Biochemist: The target is an antibiotic biosynthesis monooxygenase from Alphaproteobacteria.

Target sequence: MTHPRTGQVAVIFISESTGSDEAGYAAAAEAMAELVARQPGFCGVDWVGSAEGGEITISYWADDASAAAWRTHPDHARIQHEGRGKWLKRYDLMVVDIRRGHVWER

Starting binder: MVELTRKELKRIFRVMEDFKKLVSEPQREKYADLLEDLEEIFERFQPKLAATDDDDKIFEVEMSDELIEFIKAMFRMFLSLLYQ

Computed backbone of the complex, before any changes:
């Protein structure tokens, strides 16, 4: 059986937050959740935090074009500009094609 | 107890619904107890939120430290999409 994400594009985002902006933070998160939920080609998100303070967020897209459209979305760019440097101190971003997958559970 | 405005509570519940809809099944299962705790708070407060239109009205809400940290984590996850 083919993994449901086979053929999707993943945007892998490895980040460290500043931990320091409460004004506008929650409103921006809410706006982003609503915007991405309506974005054509958005297929979901996964998230992992660590005890060492880093986080991994992976967004999934139907194809590279839909991921690119998200990155260039005017509301996305505007909110990103307003929040740049406030909420994150660094990140590493990679765009990959999902060739195959496998789920195992105990 | 934490003090939250009507506006803040509505935002938390809206983000919770988006989280449940958008994350994978393993993520929903991992946080199932915390999501259930939030859903119980939502059901208790929804009539109170509906009974007023004053978004600045303050409610006292019982939340564990673990639940507070989970809410913050949900917000951080969605904020990360700003950079993707």
């Amino acid at each position: 059986m083919t993994h449901p994400r086979t053929g999707q594009v993943a945007v892998i985002f490895i980040s460290e937050s500043t931990g320091s902006d409460e004004a506008g933070y929650a409103a921006a998160a809410e706006a982003m959740a609503e915007l991405v939920a309506r974005q054509p080609g958005f297929c979901g998100v996964d998230w992992v935090g660590s005890a060492e303070g880093g986080e991994i967020t992976i967004s999934y897209w139907a194809d590279d074009a839909s991921a690119a459209a998200w990155r260039t979305h005017p509301d996305h760019a505007r909110i990103q500009h307003e929040g740049r440097g406030k909420w994150l101190k660094r990140y590493d971003l990679m765009v990959v094609d999902i060739r195959r997958g496998h789920v195992w559970e105990r | 107890m934490v003090e939250l405005t009507r506006k803040e509570l509505k935002r938390i519940f809206r983000v919770m619904e988006d989280f449940k809809k958008l994350v994978s099944e393993p993520q929903r299962e991992k946080y199932a107890d915390l999501l259930e705790d939030l859903e119980e708070i939502f059901e208790r407060f929804q009539p109170k939120l509906a009974a007023t239109d004053d978004d600045d009205k303050i409610f006292e809400v019982e939340m564990s430290d673990e639940l507070i940290e989970f809410i913050k984590a949900m917000f951080r996850m969605f904020l990360s999409l700003l950079y993707q």

Structural biologist: Every structure and outcome here is predicted, and nothing rests on binding measurements.

Biochemist: What does Lys72→Arg + Leu79→Gly do in the binder's third helix?

Structural biologist: It gives a predicted gain and becomes the incumbent, the design we build on. Leu79 lies against target Tyr25, Ala28, Ala29 and Trp87, whereas glycine only grazes that patch, and Arg72 just reaches target Glu22. Removing bulk may let the helix settle, since binder Ser80 gains a backbone hydrogen bond to target Tyr25, but neither edit can be credited alone.

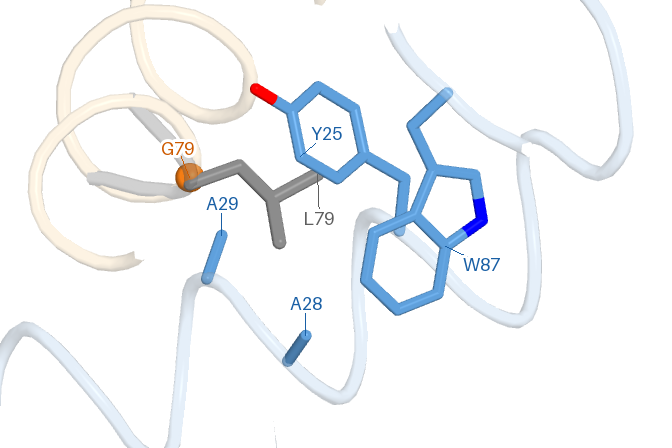
Leu79→Gly near target Tyr25, Ala28, Ala29 and Trp87, with the old side chain gray, the new one orange and target residues blue. Only one of the repeated predictions is pictured each time, with dashes for its possible hydrogen bonds; the description keeps to bonds found in a majority of the models.

Biochemist: And Glu29→Ser + Leu81→Ala?

Structural biologist: A large predicted loss. Leu81, in the third helix, touches target Val36, and alanine may leave a gap there. No reliable pose emerges, so that remains a guess.

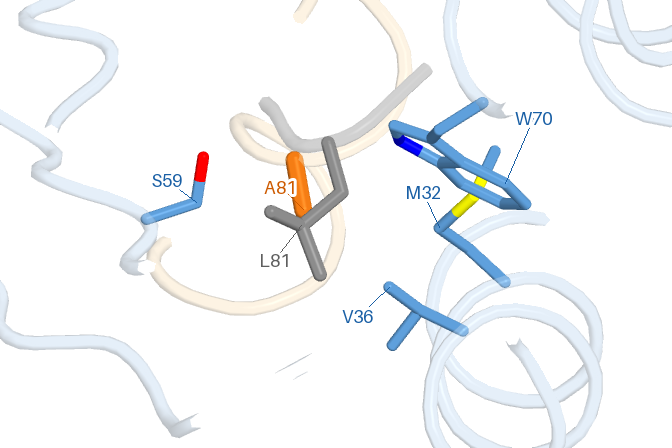
Leu81→Ala with target Met32, Val36, Ser59 and Trp70.

Biochemist: What about Leu81→Lys + Tyr83→Phe?

Structural biologist: This variant ranks far lower, again without a trustworthy structure. Phenylalanine keeps the ring that meets target Phe13 and Leu88, so I suspect the lysine, which brings charge to a hydrophobic site.

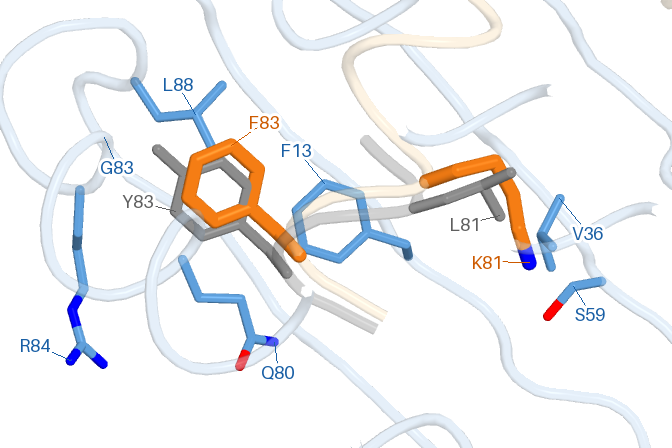
Leu81→Lys + Tyr83→Phe among target Phe13, Val36, Gln80 and Leu88.

Biochemist: Arg14→Glu, in the first helix?

Structural biologist: Predicted binding is reduced. A salt bridge to target Glu30 gives way to a carboxylate near target Glu30 and Glu34, which probably repel it.

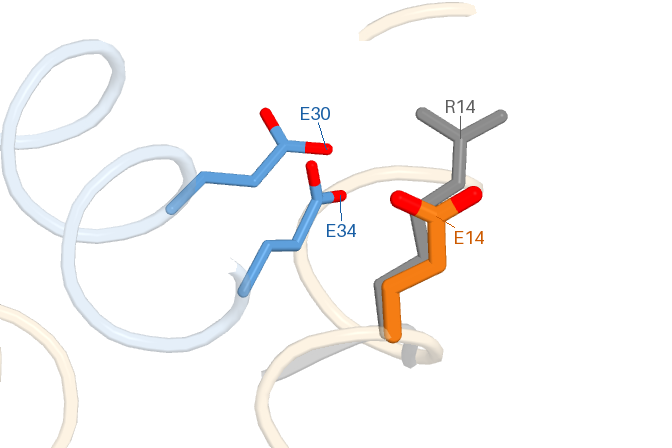
Arg14→Glu beside target Glu30 and Glu34.

Biochemist: How does Asp18→Phe fare, one turn along?

Structural biologist: It scores above the incumbent and replaces it. Aspartate touches only target Ala33, while the ring also covers Glu34 and Ala37. It likely helps by burying nonpolar surface and removing a negative charge beside an acidic helix.

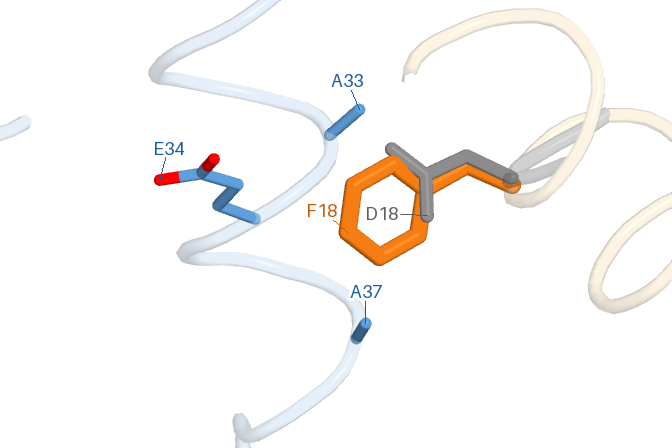
Asp18→Phe with target Ala33, Glu34 and Ala37.

Biochemist: Phe75→Ile + Gln84→Glu?

Structural biologist: That is a predicted loss. In the third helix, isoleucine keeps target Ala26 but loses Ala29. At the binder's tip, glutamate still hydrogen-bonds to target Ser59, but trades Phe13 for Leu93 and puts extra charge beside nonpolar Val11. Either edit could be responsible.

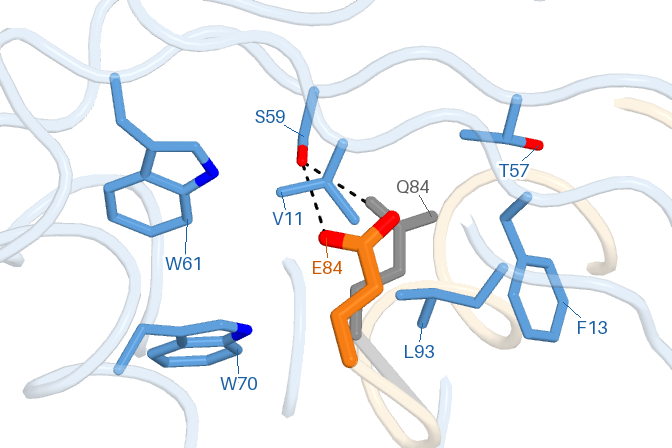
Gln84→Glu near target Val11, Phe13, Ser59 and Leu93.

Biochemist: What happens with Val23→Thr + Tyr31→Phe?

Structural biologist: Predicted binding is improved, and both edits carry forward. In the loop after the first helix, threonine rests against target Val45, which valine only skims. Binder position 31, in the second helix, meets target Trp47 with either ring. The closer loop contact may help, though the two effects can't be separated.

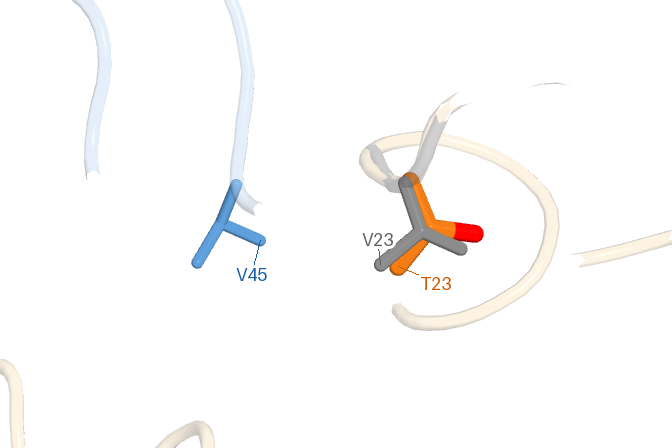
Val23→Thr beside target Val45.

Biochemist: Ser80→Val, in the third helix?

Structural biologist: It ranks lower. Valine keeps the contact with target Phe13 and the backbone bond to Tyr25, but presses against target Thr57 without serine's hydrogen bond. The small hydroxyl seems to suit that polar partner better.

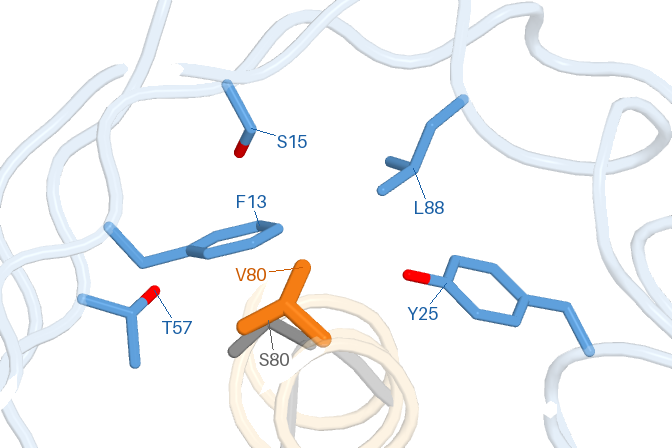
Ser80→Val with target Phe13, Tyr25 and Thr57.

Biochemist: And Pro26→Arg?

Structural biologist: Predicted binding is essentially unchanged, so proline stays. This spot early in the second helix has no lasting target contact, and even arginine merely brushes target Val103.

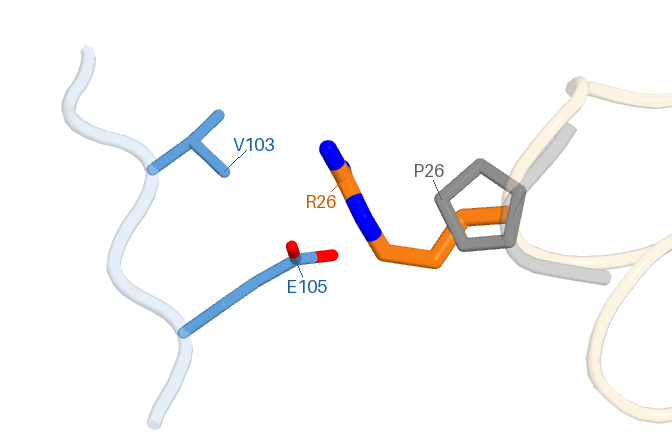
Pro26→Arg near target Val103 and Glu105.

Biochemist: What of Arg14→Ser + Glu29→Arg?

Structural biologist: It scores about level with the incumbent, which stands. Ser14 replaces salt bridges to target Glu30 and Glu34 with a hydrogen bond to Glu30. In the second helix, Arg29 turns a like-charge pairing with target Glu105 into a salt bridge. The effects may cancel, or both may be small.

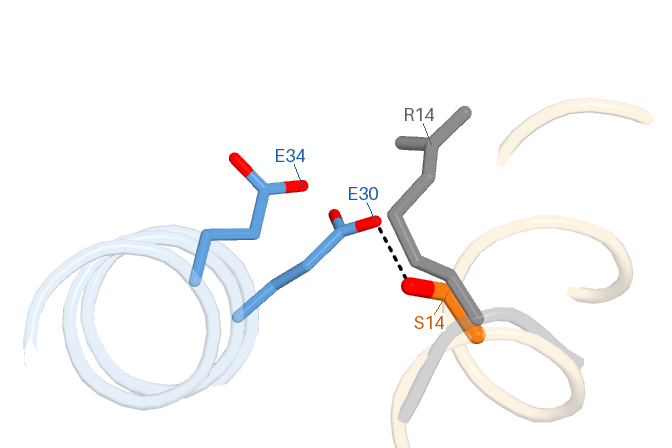
Arg14→Ser beside target Glu30 and Glu34.

Biochemist: Val15→Phe + Met77→Ala?

Structural biologist: Predicted binding is sharply reduced. Met77 reaches from the third helix to target Val45 and Trp47, and alanine retains only Trp47. In the first helix, Phe15 adds target Ala29 to its Glu30 contact, while binder Phe18 loses target Ala37. A cavity at one site and extra bulk at the other may shift the helices.

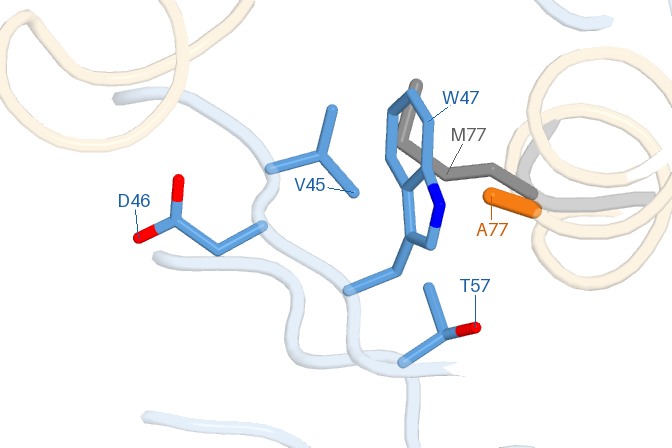
Met77→Ala with target Val45, Asp46, Trp47 and Thr57.

Biochemist: How about Ser24→Asn + Tyr83→Met?

Structural biologist: The variant scores far below the incumbent. In the loop, Asn24 still hydrogen-bonds to target Asp46, but the backbone bond is gone. Met83 stays among target Phe13, Gln80 and Leu88 and finds new neighbors, yet loses Tyr91. A flexible chain may be a poor substitute for the ring, though the loop edit could share the blame.

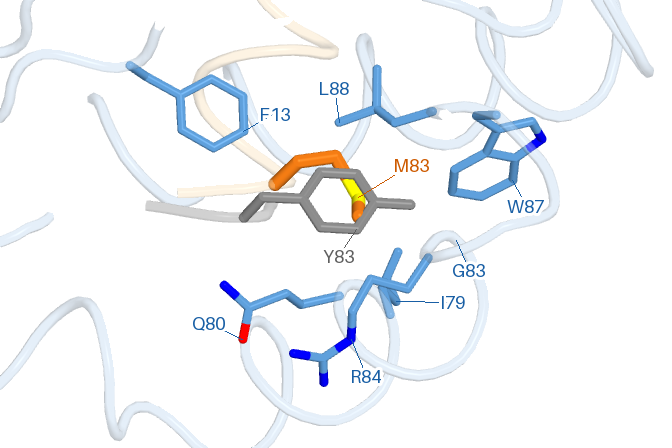
Tyr83→Met among target Phe13, Gln80, Trp87 and Leu88.

Biochemist: Phe78→Met + Gln84→Arg?

Structural biologist: A large predicted loss. Met78 keeps the third helix in touch with target Ala29 and Ala33. Arg84 leaves target Val11, Phe13 and the Ser59 hydrogen bond to lie against target Arg71, which looks like the more damaging change.

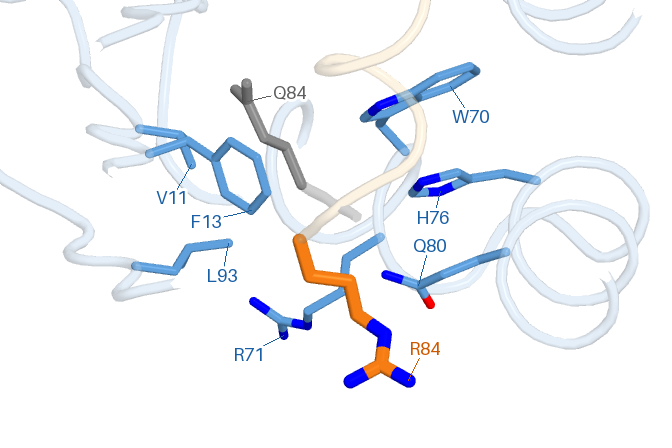
Gln84→Arg with target Val11, Phe13 and Arg71.

Biochemist: And Leu81→Tyr + Gln84→Lys?

Structural biologist: It ranks much lower. Tyr81 reaches further, to target Met32, Phe42, Val45 and Ser59, but loses its backbone hydrogen bond to Trp70. Lys84 remains by target Val11 and Phe13 without bonding to Ser59. Burying a hydroxyl and a charge may outweigh the added contact.

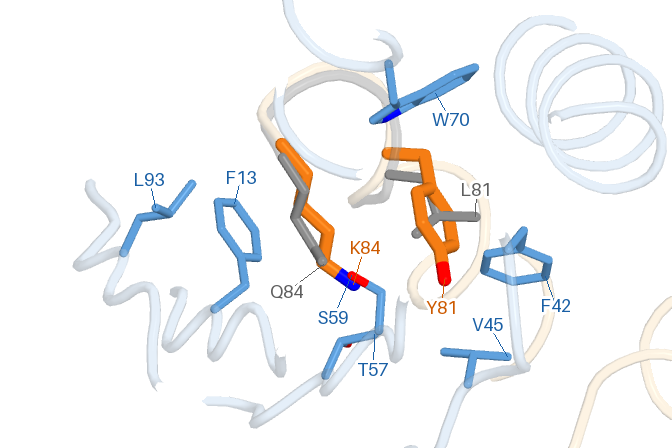
Leu81→Tyr + Gln84→Lys among target Phe13, Phe42, Ser59 and Trp70.

Biochemist: What does Val15→Ala + Gln84→Glu do?

Structural biologist: Predicted binding is greatly reduced. Ala15 loses valine's steady contact with target Glu30, and Glu84 again trades target Phe13 for Leu93. Both variants carrying Glu84 lose ground, which casts suspicion on it without isolating it.

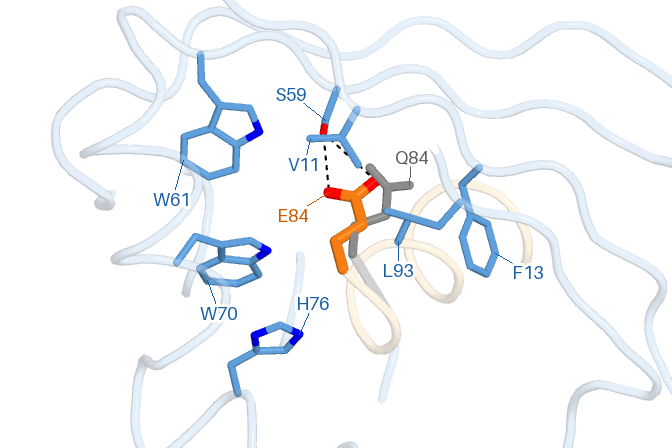
Gln84→Glu with target Val11, Phe13, Ser59 and Leu93.

Biochemist: Met77→Leu + Leu81→Phe?

Structural biologist: It ranks about the same and isn't kept. Leu77 holds target Val45 and Trp47 and adds Thr57. Phe81 reaches the same residues as tyrosine but preserves the backbone bonds to both target Trp70 and His76. Binder Ser80 loses its hydrogen bonds, perhaps offsetting the fuller packing.

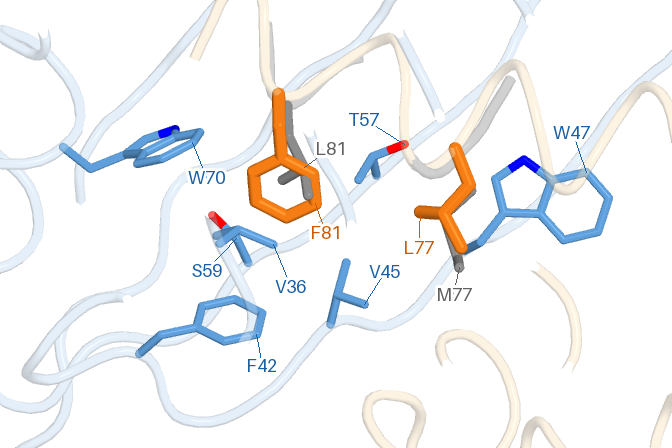
Met77→Leu + Leu81→Phe among target Val36, Val45, Trp47 and Trp70.

Biochemist: Arg11→Leu, in the first helix?

Structural biologist: That scores below the incumbent. Leucine still touches target Ala26 and Glu30, but gives up Ala27 and the Glu30 salt bridge, suggesting that arginine's charge and reach matter here.

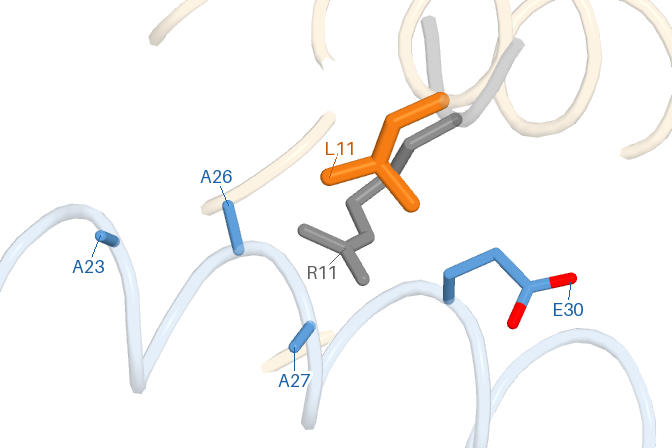
Arg11→Leu beside target Ala26, Ala27 and Glu30.

Biochemist: And Leu81→Gly + Gln84→Met?

Structural biologist: The predicted loss is large. Gly81 hardly meets target Trp70, losing the Val36 contact and the backbone bonds to Trp70 and His76. Met84 stays by target Val11 and Phe13 but no longer hydrogen-bonds to Ser59. An emptied pocket and a looser helix end are plausible causes, alongside that missing bond.

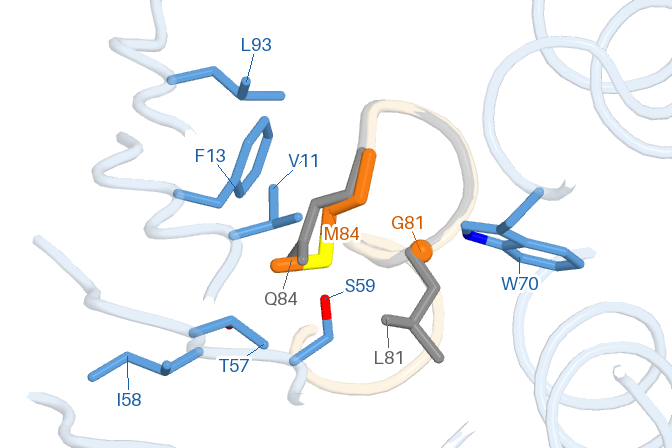
Leu81→Gly + Gln84→Met near target Val11, Phe13, Ser59 and Trp70.

Biochemist: Which design comes out best overall?

Structural biologist: The one carrying Asp18→Phe + Val23→Thr + Tyr31→Phe + Lys72→Arg + Leu79→Gly. It ranks far higher than the start, with a confidently predicted interface in which binder Arg72 forms a salt bridge to target Glu22.

Final binder: MVELTRKELKRIFRVMEFFKKLTSEPQREKFADLLEDLEEIFERFQPKLAATDDDDKIFEVEMSDELIEFIRAMFRMFGSLLYQ

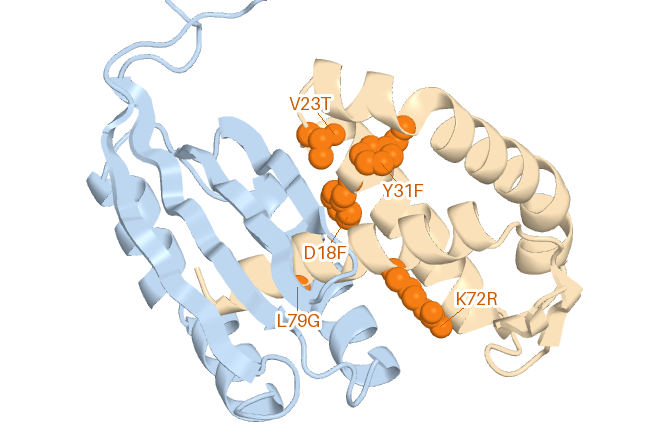
The whole final complex, with the target pale blue, the binder pale orange and side chains that differ from the start as orange spheres.

Biochemist: So what does this target want from a binder?

Structural biologist: The predictions favor a closely fitted C-terminal segment, although paired edits blur individual contributions. Binder position 81 suits a sizeable hydrophobic residue: leucine, or phenylalanine alongside Leu77. Binder Leu82, never varied, and aromatic Tyr83 meet largely hydrophobic surfaces, while Ser80 and Gln84 supply neutral hydrogen-bonding groups for target Thr57 and Ser59. Glycine is favored at binder position 79, at least together with Arg72.

Along the target's acidic helix, the predictions favor binder Arg11 for charge pairing and Phe18 for covering alanines, with Val15, Phe75 and Phe78 retained. Around target Val45, Asp46 and Trp47, they favor binder Thr23, Ser24, Phe31 and a substantial nonpolar side chain at 77. They argue against an acid at binder position 14, valine at 80, tiny or charged residues at 81, losing the ring at 83, and a charged side chain at 84.